Designing a minibinder against a YqgF/RNase H-like protein

The target is a YqgF/RNase H-like domain-containing protein from unclassified Bacillota.

Target sequence: MDEVVVAIDPGREKCGLAVVTLDGQVLNQSVVPVQELAGRLSEIRHPVAAFVVGHRTASGDVRSTLRALGVPDEAVKVVNEDRSSELGRQRYWRAKPPRGWRRWLPTSLQVPPEPYDDFVAVELAERFLSAYRSGTGEGSAKRVEK

Starting binder sequence: EEEEEIEEFARGMVEQVKELMREYESEEEYRRWRRRAYRASRKFKNKGLREVMERVLEWGDRELERRRRERRQ

Predicted structure:
């Protein structure tokens, strides 16, 4: 099974979750209720090189969840999340182009009609992978204990 | 057809403003969006769509003020 990074975009009620291979293929992405995050993370069977989170807010709860699942602190990687919501929205609209009246207004001025936290998680994963590929990332991949 | 599109745009924009007022943490975020939305509308080819945007933004200003008064500060 291919080695992956797991990016998590935490929120109060929902989290964005993205599972991305080291070469950048998004294997899956989802918006997950906060209370279901631990269960969803425990279902990942791929070797996990890193758990990726943003550098701000709410990440404390995610770190606690990961620690409870036995993830060592050094496997949790922090990335800059400046403009991550903006770029996540751009990813959303590329995947789900606007229809009807939404075609008249630039998408940068619209709130997506559904949660897009999963697309923000994809953005965070890509930021980590860009740094990783440039030789500024971590060295060896680490497996997540089941 | 054109009249239907203008009406659809009007309804959609009212819903967009309501959603923004639920999402934004401050009035300044709304005002920034309002300026950008107005500028974007100046590029519309259809005069009806430009007029709808102006009316929706004026309505949004009144709605924001009404919500301010109702919060009982």
């Amino acid at each position: 099974m291919d080695e992956v990074v797991v990016a998590i975009d935490p929120g109060r009620e929902k989290c964005g979750l993205a599972v991305v291979t080291l070469d950048g293929q998004v294997l899956n992405q989802s918006v997950v209720p906060v209370q279901e995050l631990a269960g969803r993370l425990s279902e990942i069977r791929h070797p996990v090189a890193a758990f990726v989170v943003g550098h701000r807010t709410a990440s404390g709860d995610v770190r606690s969840t990961l620690r409870a699942l036995g993830v060592p602190d050094e496997a949790v990687k922090v990335v800059n999340e400046d403009r991550s919501s903006e770029l996540g929205r751009q990813r959303y609209w590329r995947a789900k182009p606007p229809r009807g009246w939404r075609r008249w207004l630039p998408t940068s001025l619209q709130v997506p009609p559904e949660p897009y936290d999963d697309f923000v998680a994809v953005e965070l994963a890509e930021r980590f992978l860009s740094a990783y590929r440039s030789g500024t990332g971590e060295g060896s991949a680490k497996r997540v204990e089941k | 057809e054109e009249e239907e599109e203008i009406e659809e745009f009007a309804r959609g924009m009212v819903e967009q403003v309501k959603e923004l007022m639920r999402e934004y943490e401050s009035e300044e975020e709304y005002r920034r969006w309002r300026r950008r939305a107005y500028r974007a509308s100046r590029k519309f080819k259809n005069k009806g769509l430009r007029e709808v945007m102006e009316r929706v933004l004026e309505w949004g200003d009144r709605e924001l003020e009404r919500r301010r008064r109702e919060r009982r500060q």

All structures and binding effects described here are computed predictions, not measurements.

1. Problem: The starting binder is the first parent. What happens with E8K/M13I/F44Y, which changes two positions on helix 1 and one in a loop? Solution: The design ranks about the same, so the parent stays. Binder Y44 packs against target W104 and hydrogen-bonds to its backbone, where F44 only grazed it. However, K8 and I13 give up most or all contact with target W101, and binder L20 leaves target V111. These changes may offset each other.

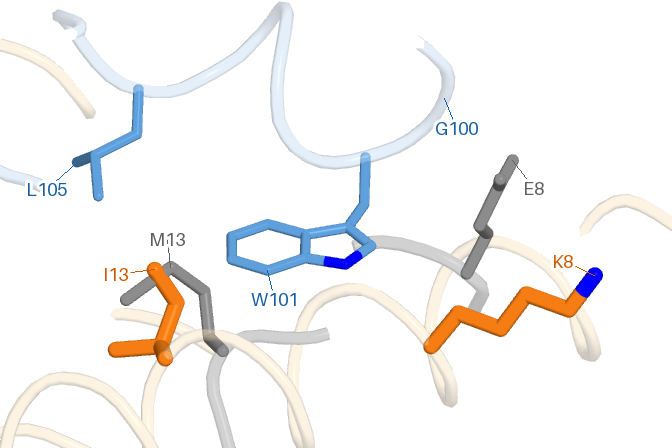
Binder M13I and E8K near target G100, W101 and L105, with old side chains gray, new ones orange and target residues blue. Each close-up shows one of several predicted models, with close polar atoms joined by dashes; the text counts only contacts that most of the models share.

2. Problem: How does Q16L/A40F/F44M fare, with hydrophobic substitutions in helix 1, helix 2 and the loop? Solution: It brings a large predicted loss. In the parent, Q16 rests against target Q110 and A40 against target P106, while F44 skims target W104. The new design cannot be placed reliably on the target, so its contacts cannot tell us which substitution is responsible.

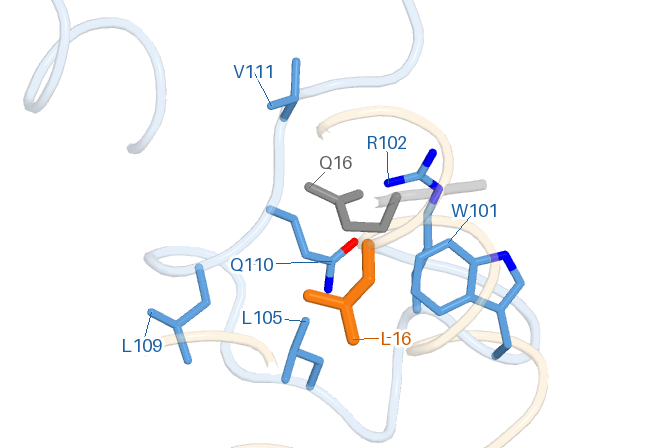
Binder Q16L, overlaid on the parent's pose, with target W101, R102, L105, L109, Q110 and V111.

3. Problem: What follows from E19L/L49M, which removes a charge from helix 1 and lengthens a side chain on helix 3? Solution: The ranking hardly moves, and neither substitution is kept. Binder L19 fails to hold the contact that E19 made with target V111, while M49 covers target W104 as leucine did. Either nonpolar side chain seems to suit that tryptophan.

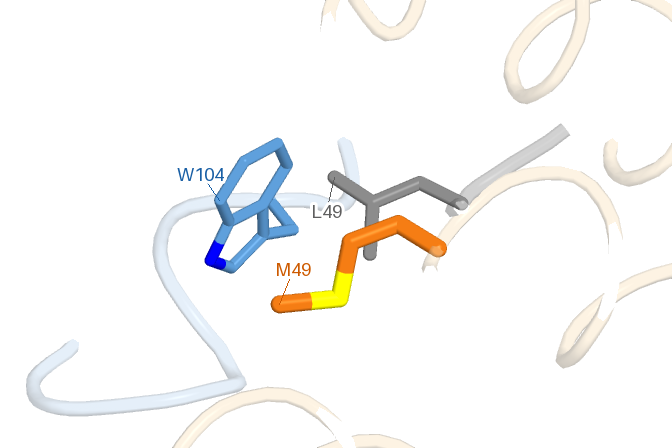
Binder L49M beside target W104.

4. Problem: F9Y/R36I/L49Y makes a substitution in each helix. How does it compare? Solution: It ranks far worse. The parent's F9 lies against target W101 and W104, its L49 against W104 and its R36 against target L109. No dependable binding arrangement emerges after the change. Tyrosine hydroxyls may be awkward among the tryptophans, but their effect is not separated from that of R36I.

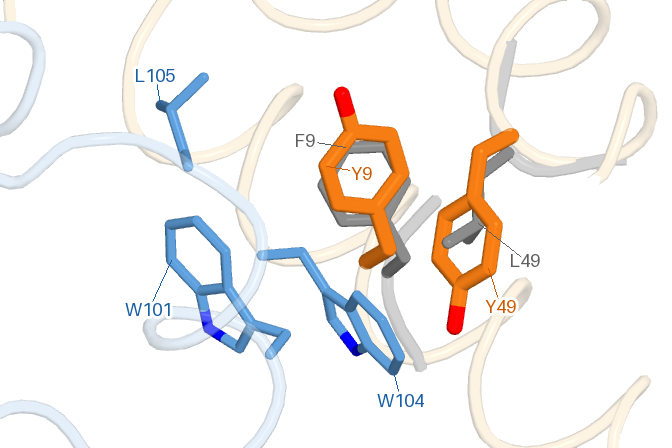
Binder F9Y and L49Y, superimposed on the parent's pose, near target W101, W104 and L105.

5. Problem: What do the neutral polar side chains of F9Q/R36T do? Solution: The predicted loss is large, and the binder's placement becomes uncertain. Glutamine lacks the ring that binder F9 set against target W101 and W104, and threonine is shorter than the arginine that reached target L109. Lost aromatic packing is a plausible cause, though it is not tested alone.

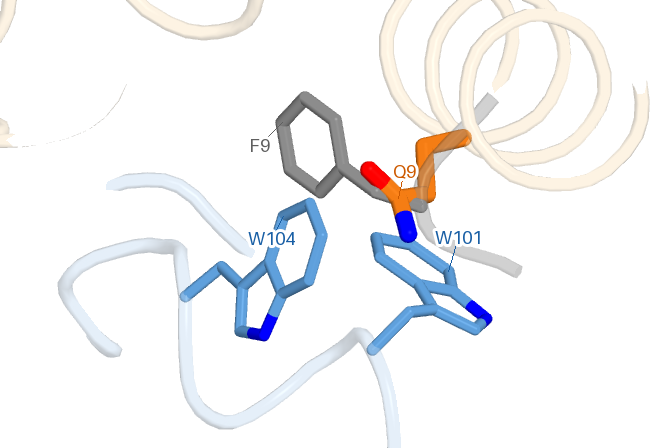
Binder F9Q beside target W101 and W104.

6. Problem: G12M/F44Q adds a side chain to helix 1 and makes a loop position polar. What is the result? Solution: This design falls far below the parent. Binder G12 and F44 only brushed target W101 and W104, respectively, yet without them the model finds no convincing complex. Methionine may crowd a space that glycine leaves open, or the loop may need its ring.

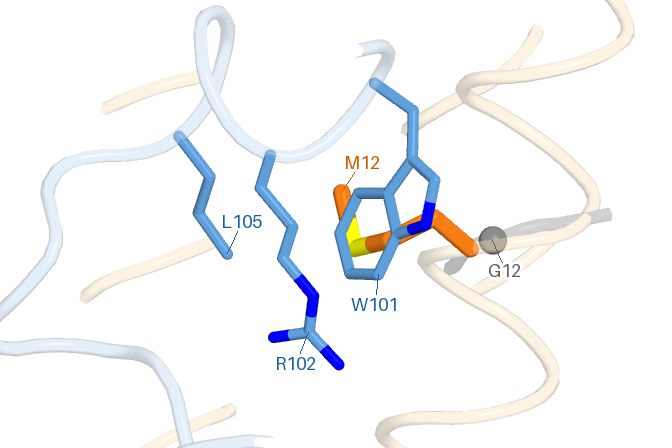
Binder G12M, placed on the parent's pose, with target W101, R102 and L105.

7. Problem: Suppose Q16A/F44D trims a helix 1 side chain and puts an acid in the loop. How does the design rank? Solution: Far worse, with no trustworthy fit to the target. Alanine removes most of the binder side chain that met target Q110, and aspartate replaces a nonpolar ring near target W104 with a charge. Either could be costly.

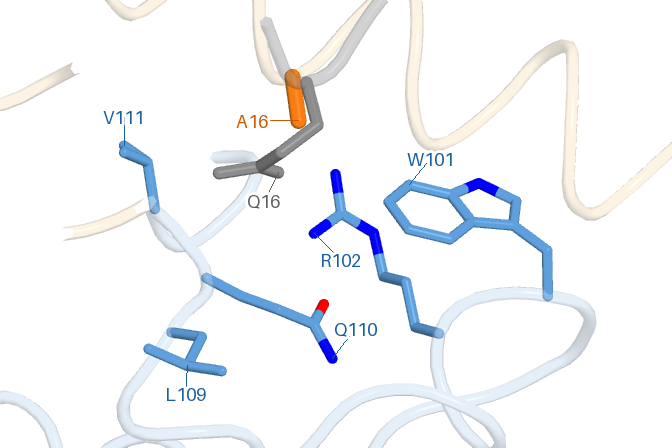
Binder Q16A, overlaid on the parent's pose, with target W101, R102, L109, Q110 and V111.

8. Problem: What does Q16W/L20Q do on neighboring turns of helix 1? Solution: A large predicted loss results. The parent's Q16 and L20 lay against target Q110 and V111, respectively, and the new contacts are too uncertain to read. Tryptophan may fit poorly where glutamine sat, while Q20 offers the target valine a more polar partner.

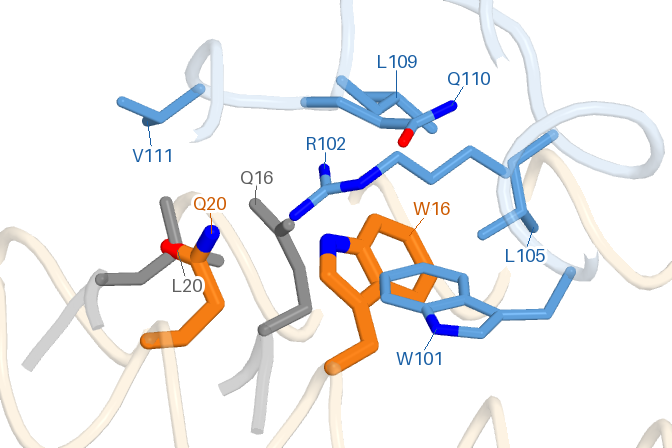
Binder Q16W and L20Q with target W101, R102, L105, L109, Q110 and V111.

9. Problem: F9R/Q16H/R36F swaps a ring and a positive charge between helices 1 and 2 and adds a histidine. How does it fare? Solution: It ranks far worse, and the starting binder remains the parent. The replaced residues met target W101, W104, Q110 and L109, and no reliable interface takes their place. Charged R9 seems a poor substitute for a ring between tryptophans, although the other substitutions may contribute.

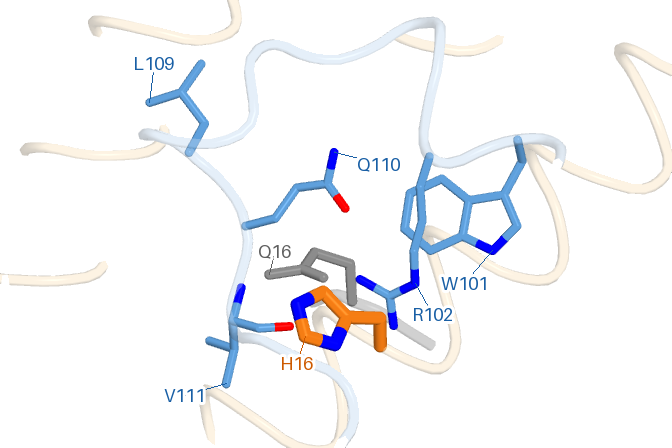
Binder Q16H, set on the parent's pose, with target W101, R102, L109, Q110 and V111.

10. Problem: What happens when E5S/E19Q removes two negative charges from helix 1? Solution: Predicted binding is essentially unchanged, and the parent is retained. Binder S5 grazes target W104 as E5 did, and Q19 preserves the packing against target V111. Neither charge appears essential, which makes sense beside these nonpolar partners.

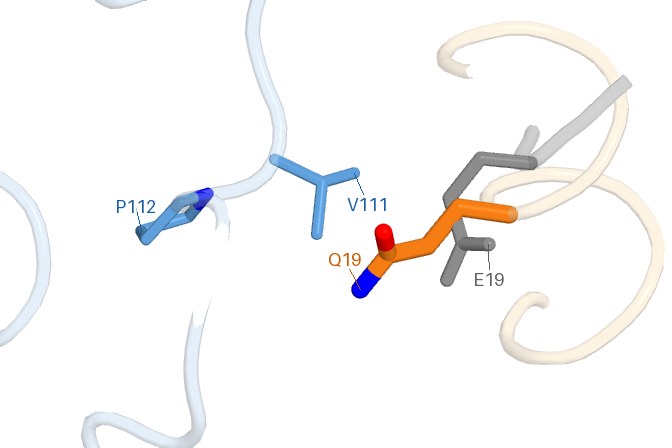
Binder E19Q near target V111 and P112.

11. Problem: E5V/E19D/L20V shortens three side chains along helix 1. What is the effect? Solution: It gives a large predicted gain, and this design becomes the parent. Binder V5 packs against target W104, which E5 only skimmed. D19 maintains contact with target V111, while V20 touches it less than L20 did. Binder E23, itself unchanged, gains a salt bridge to target R89. The shorter side chains may let the helix settle where this charge pair can form, but no single substitution can be credited.

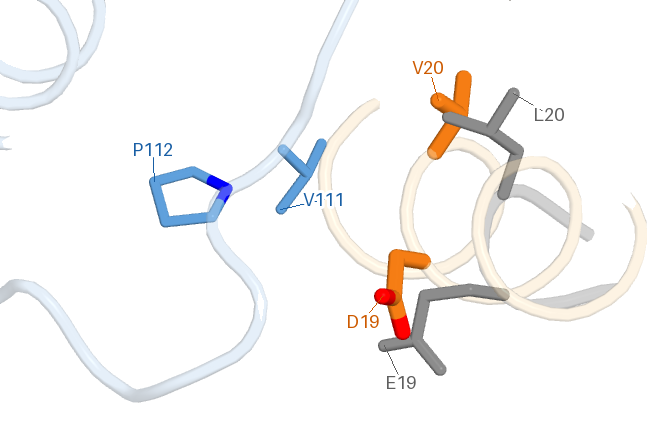
Binder E19D and L20V near target V111 and P112.

12. Problem: How does the new parent respond to V5I/F9Y/A37V, which slightly enlarges three side chains? Solution: The design ranks worse and is dropped. Binder I5 still meets target W104, Y9 still meets target W101 and W104, and V37 on helix 2 packs against target L109, which alanine scarcely reached. The contacts therefore do not explain the loss.

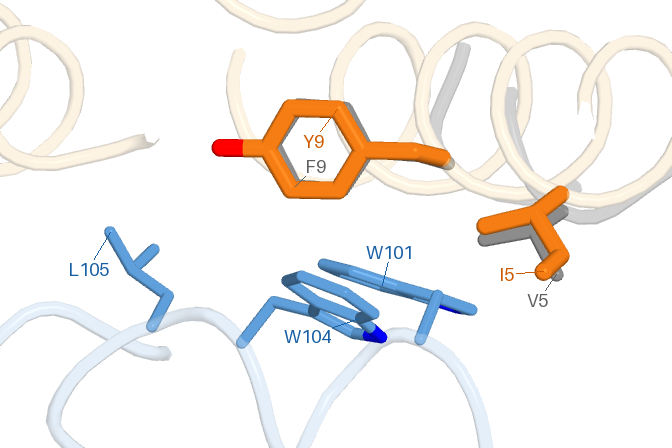
Binder F9Y and V5I with target W101, W104 and L105.

13. Problem: What comes of D19L/A40F, which puts leucine on helix 1 and a ring on helix 2? Solution: There is a predicted gain, and both substitutions pass into the parent. Where binder A40 only lightly touched target L105, P106 and L109, F40 packs against them. L19 keeps the contact with target V111, while binder M13 loses target W101. Filling the hydrophobic patch is a likely explanation, though D19L may help too. A40F also appeared in design 2, so a losing combination need not condemn each member.

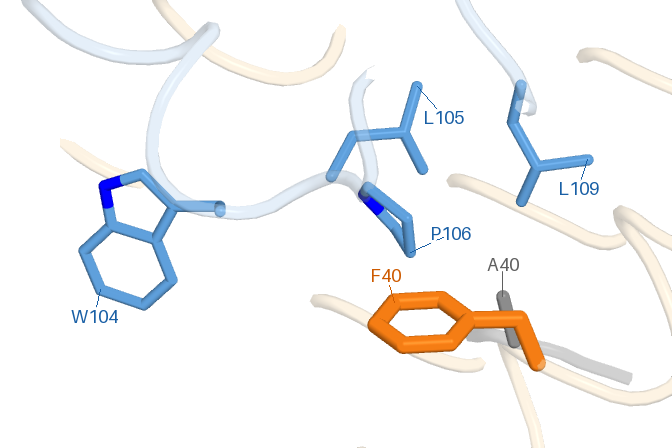
Binder A40F with target W104, L105, P106 and L109.

14. Problem: E8Q/A37K/F44R makes the binder more positive. Where does it rank? Solution: Far below the parent, without a well-defined position on the target. Previously, binder E8 lay against target W101, while A37 and F44 sat at the edges of target L109 and W104. Positive charges may be unwelcome beside those nonpolar residues, but the individual effects are unresolved.

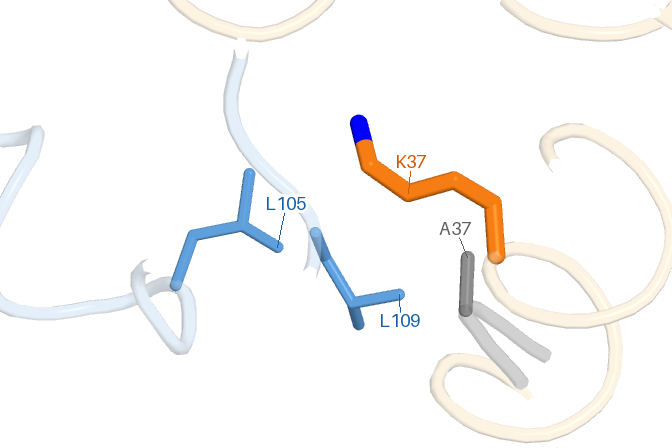
Binder A37K near target L105 and L109.

15. Problem: What happens when V5E/R36A restores a glutamate on helix 1 and truncates an arginine on helix 2? Solution: The result is roughly a tie, so the parent stands. Binder E5 packs against target W104 as valine did. A36 loses arginine's hydrogen bond to the target S108 backbone and most of its contact with target L109. Meanwhile, binder M13 regains target W101, and binder Q16 trades a hydrogen bond to target R102 for one to the V111 backbone. These adjustments may compensate.

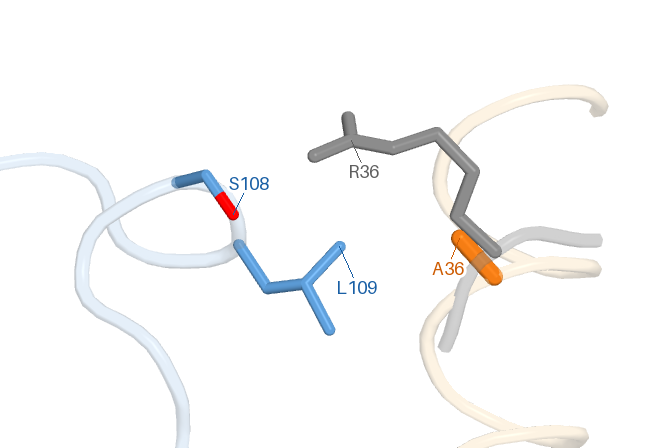
Binder R36A beside target S108 and L109.

16. Problem: How does R36A/L49M compare, pairing that truncation with methionine on helix 3? Solution: It ranks about level and is not carried forward. Binder A36 again gives up the bond to target S108 and most contact with target L109. M49 stays against target W104, and binder M53 picks up target L105. Together with design 15, this suggests that the contacts of R36 are dispensable in this parent.

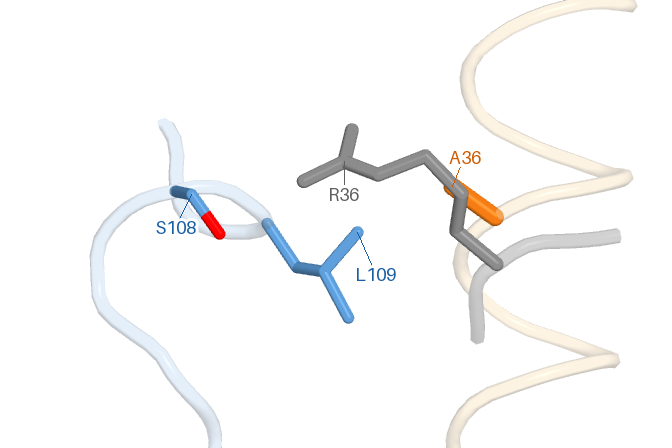
Binder R36A with target S108 and L109.

17. Problem: What is the outcome of V5E/L49M/M53F, which includes a new ring on helix 3? Solution: There is no clear predicted gain or loss, and the parent is kept. Binder F53 reaches target L105, whereas the parent's M53 had no consistent target contact. M49 holds on to target W104, but E5 only brushes it. The added packing may balance what is lost.

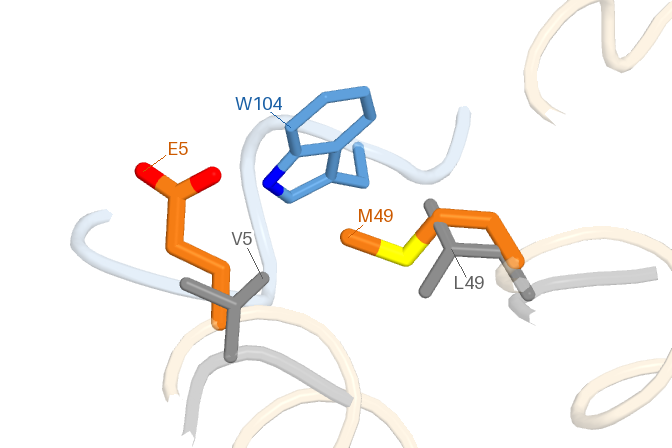
Binder L49M and V5E beside target W104.

The best overall is design 13, which carries E5V/E19L/L20V/A40F relative to the start. It ranks far better than the starting binder, and its interface is predicted with confidence.

Final binder sequence: EEEEVIEEFARGMVEQVKLVMREYESEEEYRRWRRRAYRFSRKFKNKGLREVMERVLEWGDRELERRRRERRQ

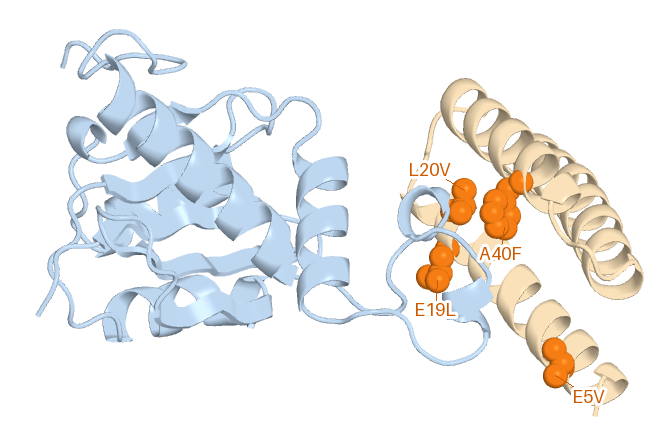
The whole final complex, with the target pale blue, the binder pale orange and side chains that differ from the start as orange spheres.

The predictions favor a binder that covers the target's tryptophans and nearby nonpolar residues. Binder F9 supplies a ring against target W101 and W104, supported by E8 at W101 and by V5 and L49 at W104. Binder M13 meets target L105, and aromatic F40 spans target L105, P106 and L109. Near target V111, the favored combination is leucine at binder position 19 and a small valine at 20.

Polar contacts complete the modelled interface. Binder Q16 hydrogen-bonds to target R102 and lies against Q110. Acidic binder E23 pairs with target R89, hydrogen-bonds to target Y116 and packs against V111. Binder W33 and R36 both rest on target L109 and bond to the backbones of L109 and S108, respectively. Binder positions 5, 19, 36 and 49 each tolerate some alternatives.

The predictions argue for keeping binder F9, Q16 and an aromatic residue at 44, and for caution about bulk at 12 or charge at 37. Every design that departs from this pattern ranks worse, although each also carries other substitutions, so these preferences remain inferences.